The target is a DUF2795 domain-containing protein from the Patescibacteria group, possibly a single domain of it. Its binding site comprises the N-terminal segment, a loop near the C-terminus, and the helix and short tail that follow that loop. The binder is a 124-residue nanobody.

Target sequence: MDEMNMPKQKAAMVAHMDHVDYPASKQNLVEACNKMSGISDEDKKWFMENLPEGSYDNADDVKTALSM

Starting binder: EVQVVESGGGLVQPGGSLRLSCAASGFSSSSRIYAMAWYRQAPGNQHERVAIINSRGNTNYRDSVKGRFTISRDNAKNTGYLQMNSLKSEDTAVYYCATLIISYDGGRRFRLYWGQGTQVTVSS

The predicted pose of the binder on its target:
Amino acid sequence: MDEMNMPKQKAAMVAHMDHVDYPASKQNLVEACNKMSGISDEDKKWFMENLPEGSYDNADDVKTALSM
Amino acid sequence: EVQVVESGGGLVQPGGSLRLSCAASGFSSSSRIYAMAWYRQAPGNQHERVAIINSRGNTNYRDSVKGRFTISRDNAKNTGYLQMNSLKSEDTAVYYCATLIISYDGGRRFRLYWGQGTQVTVSS
């Protein structure tokens, strides 16, 4: 299955968002990202910097907000 | 009530062009469009995202359409566009607009709204 073109280092973080309990705030999502193993500090920082402040009803809304 | 309406689909020969429009309406003055995306679905296939444009104008495209399709938006009209050039038979699908709207009522809340779809057929 073909995916949208996205930064390679971000795909695992975005896939992990399927496992978060929704609705979720940005703080909830950042906390979930920070607990992931195998994700660089650079990728965690990208997530924090690029996810708009607000609450999200599901992972698809998060992916869309990140242009993915 | 939020409405998302696509238009501009039709029948075109390979190599031809079409321009799709996506008009969003019915959201409150305390809401705005954060991002607009185009998806497509051909019979027997899953939905796939084709292109997306965010509020800053940043775009992302599916590899199979990059260089042929261009997404844009007119924020004053709450309308997005997909210019489709060099169309191939593989582009035949129902095209859906999805609009991510941020509401500021009681905080910041994102929600994705979908149109009903517009048919694009590329056939010789």

All structures and binding changes here are computed by a model, not measured. Residues are numbered sequentially along each chain, not by an antibody scheme. Each design makes one replacement in the parent sequence, meaning the best design so far, and is ranked against it.

## Design 1: L100F

The binder's L100, in CDR3, rests against D61, T64 and A65 of the target helix. Is L100F at least as good as the parent sequence?

No, it is predicted to fall far short. The model finds no reliable binding pose, perhaps because a rigid phenyl ring is too bulky for the space leucine fills.

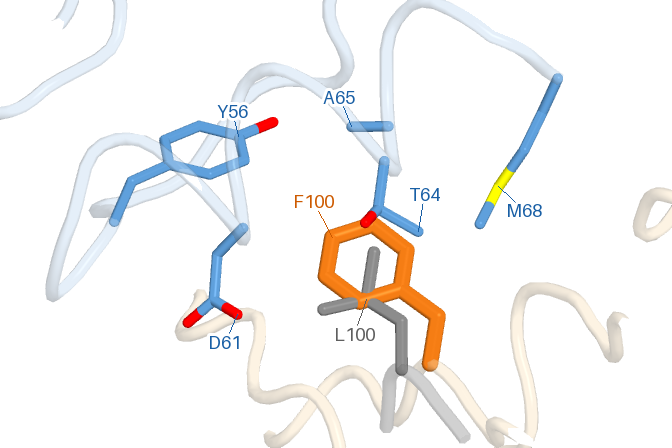
L100F is shown near target Y56, D61, T64, A65 and M68, with the old side chain gray, the new one orange and target residues blue. Each close-up shows one of several predicted models, with close polar atoms joined by dashes; the text follows the consensus of the predictions, so the two can differ.

## Design 2: F110W

In CDR3, F110 lies against target P52, G54 and Y56, and its backbone hydrogen-bonds to that of S55. Is F110W worth synthesizing for tighter binding?

No, predicted binding is much worse. The complex becomes uncertain, and the larger indole may be unable to fit against the loop while preserving the backbone pairing.

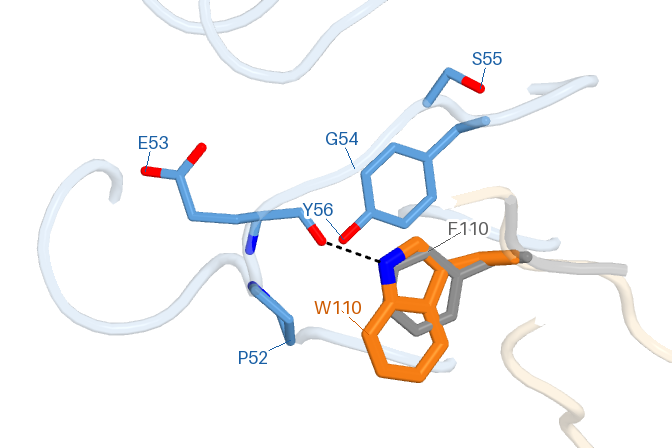
F110W is shown beside the target loop from P52 to Y56.

## Design 3: F110G

F110G removes the binder ring that covers target P52, G54 and Y56. What is the net effect on binding?

The model predicts a large loss and cannot place the binder reliably. Glycine gives up the packing surface and adds flexibility, which probably loosens this part of CDR3.

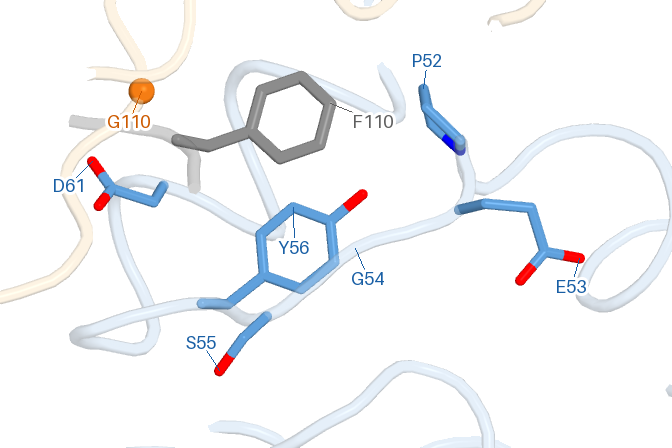
F110G is shown with target P52 to Y56 and D61.

## Design 4: R111Y

The binder's R111, also in CDR3, only grazes target D57 and D61. Does R111Y bind better or worse than the parent sequence?

Much worse, by prediction, and no dependable pose emerges. Even with little direct contact, arginine's positive charge may matter beside two aspartates.

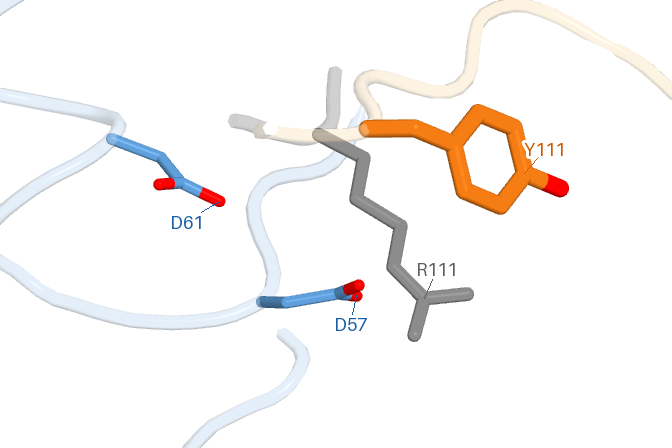
R111Y is laid onto the parent's pose near target D57 and D61.

## Design 5: R111N

R111N puts a small neutral amide in place of the same arginine near target D57 and D61. Does it make the binder less effective?

Yes, it is predicted to be far less effective, and its placement is uncertain. An aromatic and a small polar residue both fare poorly here, suggesting a need for arginine's charge or reach.

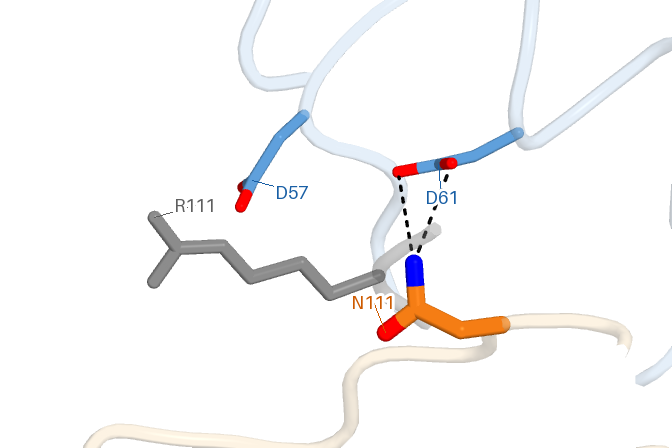
R111N is shown near target D57 and D61.

## Design 6: L100N

L100N gives a polar side chain to the binder position that meets target D61, T64 and A65. Does it at least match the parent sequence?

No, computed binding is far weaker, with no trustworthy pose. Asparagine is close to leucine in size, so this result and L100F together suggest that both nonpolar character and shape count.

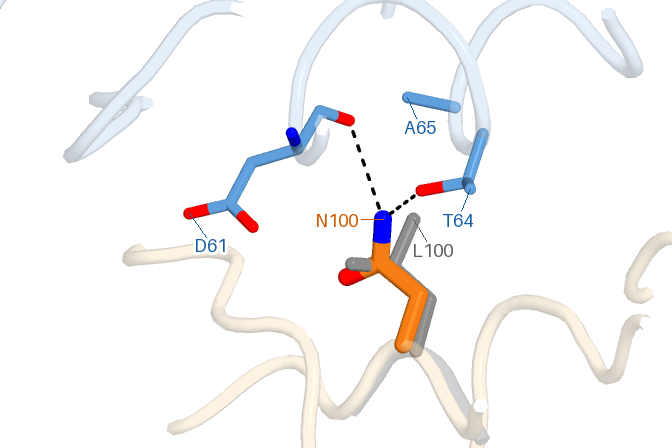
L100N is shown against target D61, T64 and A65.

## Design 7: Y34H

The binder's Y34, in CDR1, leans on target P52 and A65. Is Y34H worth making for tighter binding?

No, it is expected to bind worse. Histidine's smaller, more polar ring may cover these nonpolar residues less well, though the modelled complex is too uncertain to confirm it.

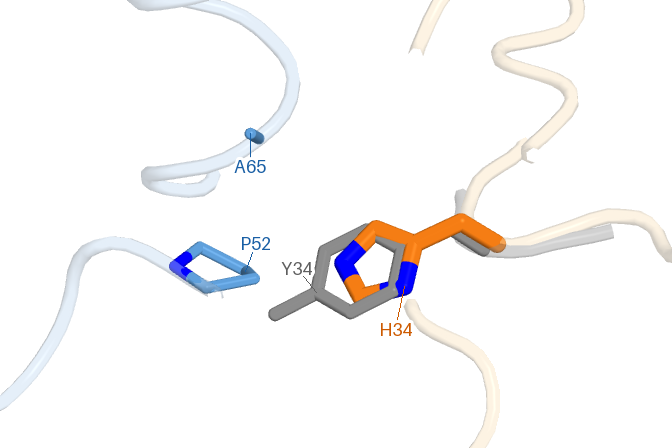
Y34H is shown with target P52 and A65.

## Design 8: R109L

In CDR3, R109 forms a salt bridge with target D57. What does R109L do to binding overall?

It brings a large predicted loss and leaves the pose unresolved. Leucine cannot pair with a carboxylate, so losing the charge is the likely cause.

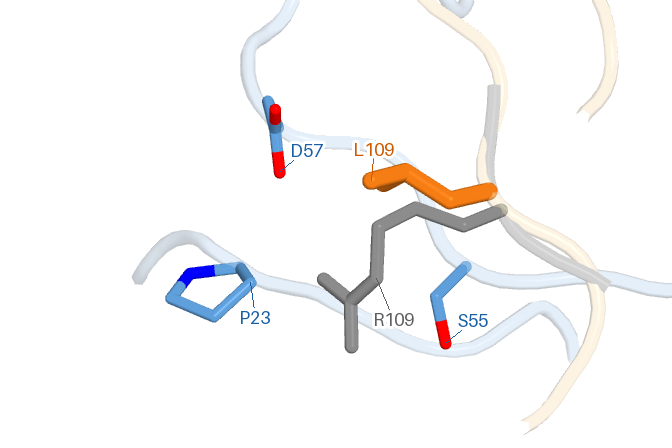
R109L is shown with target P23, S55 and D57.

## Design 9: R108T

The neighboring CDR3 residue R108 touches target E53 and hydrogen-bonds to S55 through its backbone. Does R108T bind better or worse?

Neither: predicted binding is about the same, and the parent sequence stays. Threonine contacts target G54 and keeps the backbone pairing with S55, suggesting that this arginine side chain is dispensable.

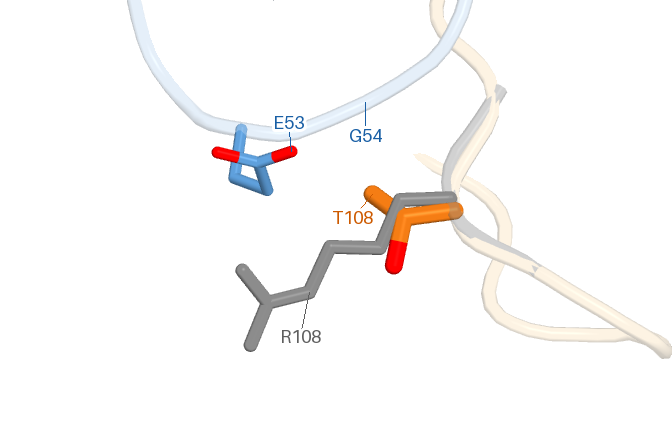
R108T is shown beside target E53 and G54.

## Design 10: L112F

The binder's L112, in CDR3, makes only glancing contact with target D61 and T64. Does L112F leave the binder less effective?

Yes, much less effective in the model, which settles on no convincing pose. Extra nonpolar bulk probably suits this acidic part of the helix poorly.

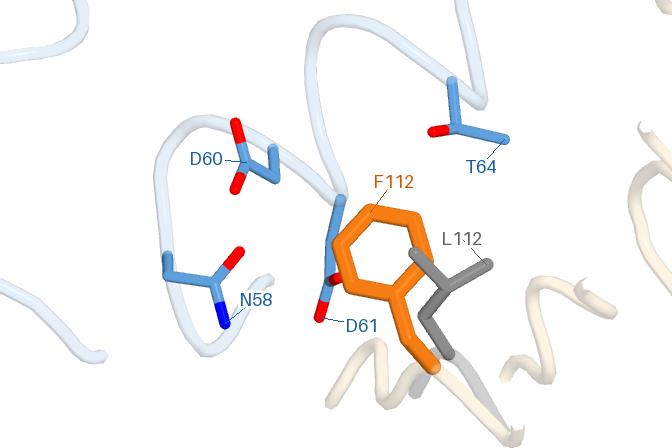
L112F is laid onto the parent's pose near target N58, D60, D61 and T64.

## Design 11: R108P

R108P puts proline where the binder's arginine meets target E53 and pairs with the S55 backbone. Does it hold its own against the parent sequence?

Yes, and it is predicted to surpass it. Proline sits against target G54 and retains the S55 pairing, although a backbone hydrogen bond between binder Y61 and target N5 disappears. Threonine makes similar contacts without a gain, so proline may help by stiffening CDR3 in a suitable shape. R108P is carried forward.

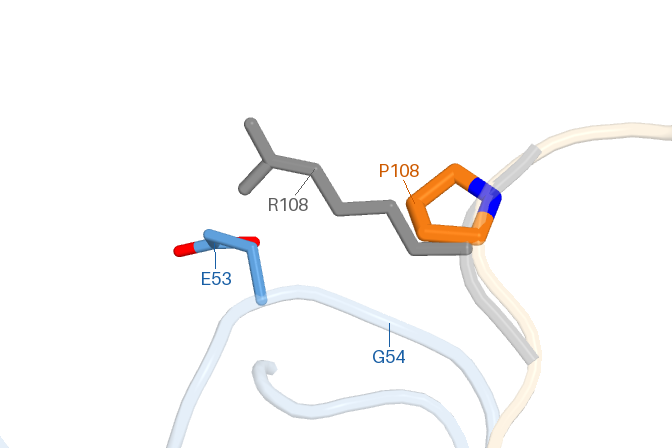
R108P is shown beside target E53 and G54.

## Design 12: L112R

In the new parent sequence, L112 still only brushes target D61 and T64. Is L112R worth synthesizing for tighter binding?

Yes, predicted binding is far better. Arginine lies along target D60 and D61 and forms salt bridges with both, and binder Y61 regains its bond to target N5. A long, positive side chain appears to complement this acidic patch. L112R joins R108P in the parent sequence.

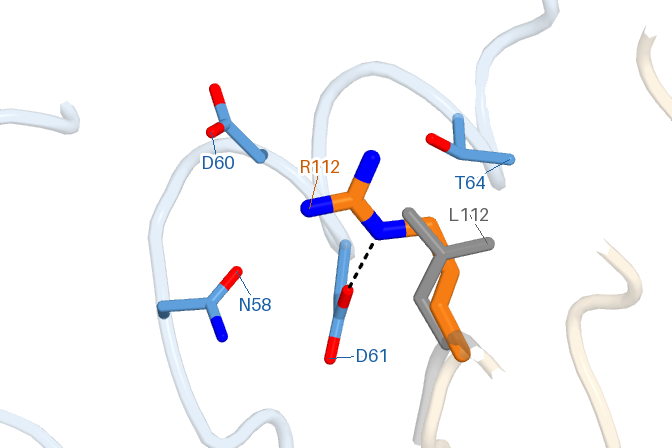
L112R is shown with target N58, D60, D61 and T64.

## Design 13: Y34N

Y34N exchanges the binder ring resting on target P52 and A65 for a short amide. What is the net effect?

Essentially none is predicted, so the parent sequence keeps tyrosine. Asparagine scarcely reaches P52 and A65, but binder R56 gains a hydrogen bond to target N50, and binder N60 settles against target S67. These contacts may offset the lost packing.

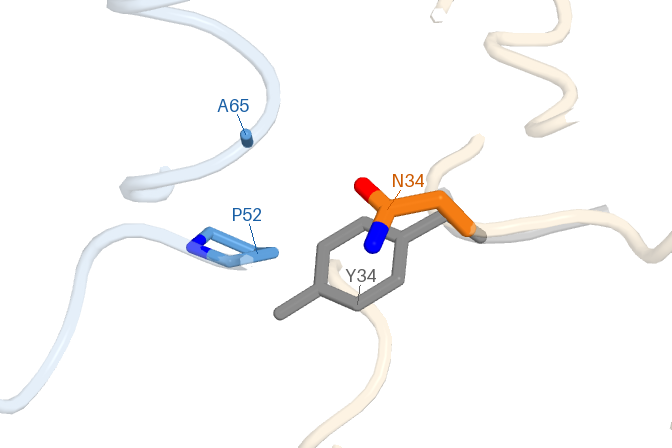
Y34N is shown with target P52 and A65.

## Design 14: Y34L

Y34L offers target P52 and A65 an aliphatic side chain in place of the binder's tyrosine. Is binding better or worse?

It is computed to be far worse, with no reliable pose. The contacts do not explain why leucine is so costly where asparagine is tolerated.

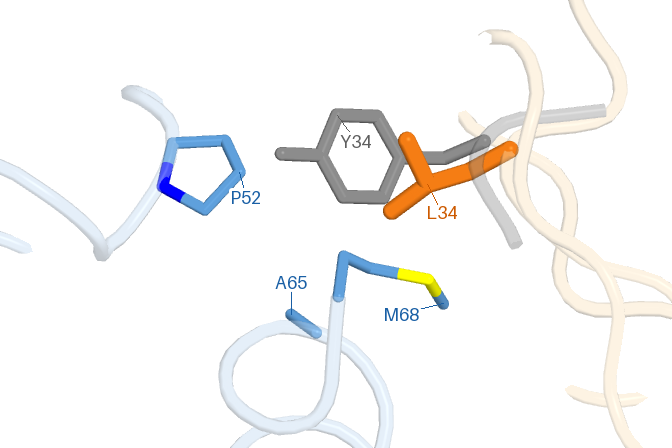
Y34L is shown with target P52, A65 and M68.

## Design 15: R112Y

The binder's R112 forms salt bridges with target D60 and D61. Does R112Y make the binder less effective?

Yes, predicted binding drops sharply and the arrangement becomes uncertain. As with phenylalanine here, a neutral ring seems a poor partner for the aspartates.

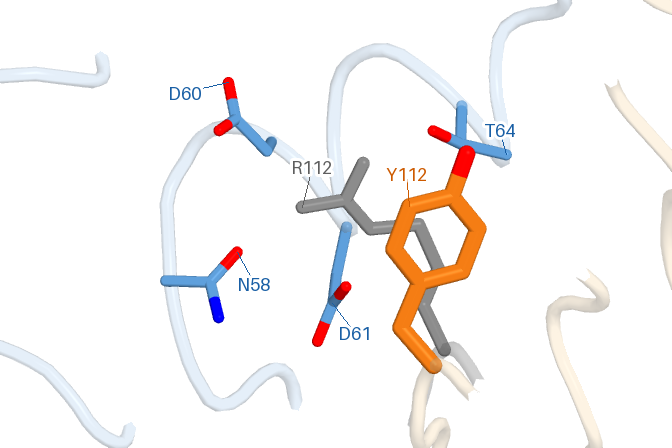
R112Y is shown with target N58, D60, D61 and T64.

## Design 16: R112K

R112K replaces the binder arginine facing target D60 and D61 with lysine. Is it at least as good as the parent sequence?

Yes, it roughly matches it in the prediction, though arginine stays. Lysine keeps the D60 salt bridge and hydrogen-bonds to target T64, while binder Y61 and R62 lose their hydrogen bonds to the backbones of target N5 and D2, respectively. Across the replacements at 112, positive charge appears to matter most.

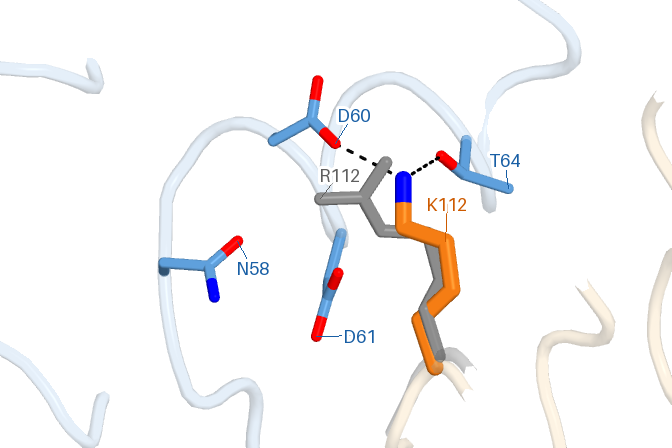
R112K is shown with target N58, D60, D61 and T64.

## What this target wants from a binder

The best design of the series is R108P/L112R. It is predicted to bind far better than the starting binder, with moderate confidence in its modelled interface.

Final binder: EVQVVESGGGLVQPGGSLRLSCAASGFSSSSRIYAMAWYRQAPGNQHERVAIINSRGNTNYRDSVKGRFTISRDNAKNTGYLQMNSLKSEDTAVYYCATLIISYDGGPRFRRYWGQGTQVTVSS

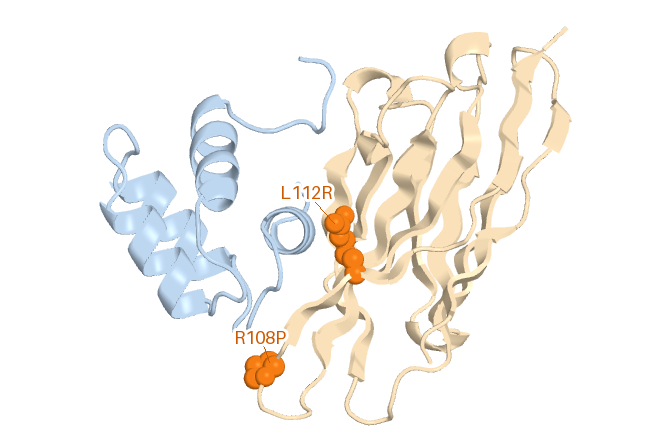
The whole final complex is shown with the target pale blue, the binder pale orange and the side chains of R108P/L112R as orange spheres.

The predictions favor a CDR3 that brings positive charge to the target's aspartates. Binder position 112 does best with arginine or lysine facing target D60 and D61. Arginine is also favored at 109 and 111: target D57 forms a salt bridge with R109 in the starting complex and with R111 in the final one. At binder position 108, charge seems unnecessary, and proline is preferred.

For packing, the predictions favor binder L100 on the helix and F110 on the loop, with the backbones of P108 and F110 paired to target S55. Binder position 34 accepts tyrosine or asparagine. Outside these loops, binder R49, I52 and N60 to D63 engage the target's N-terminal segment and C-terminal region, but their side-chain preferences are untested.

The predictions argue against neutral residues at binder positions 109, 111 and 112, an aromatic or polar residue at 100, enlarging or removing the ring at 110, and histidine or leucine at 34.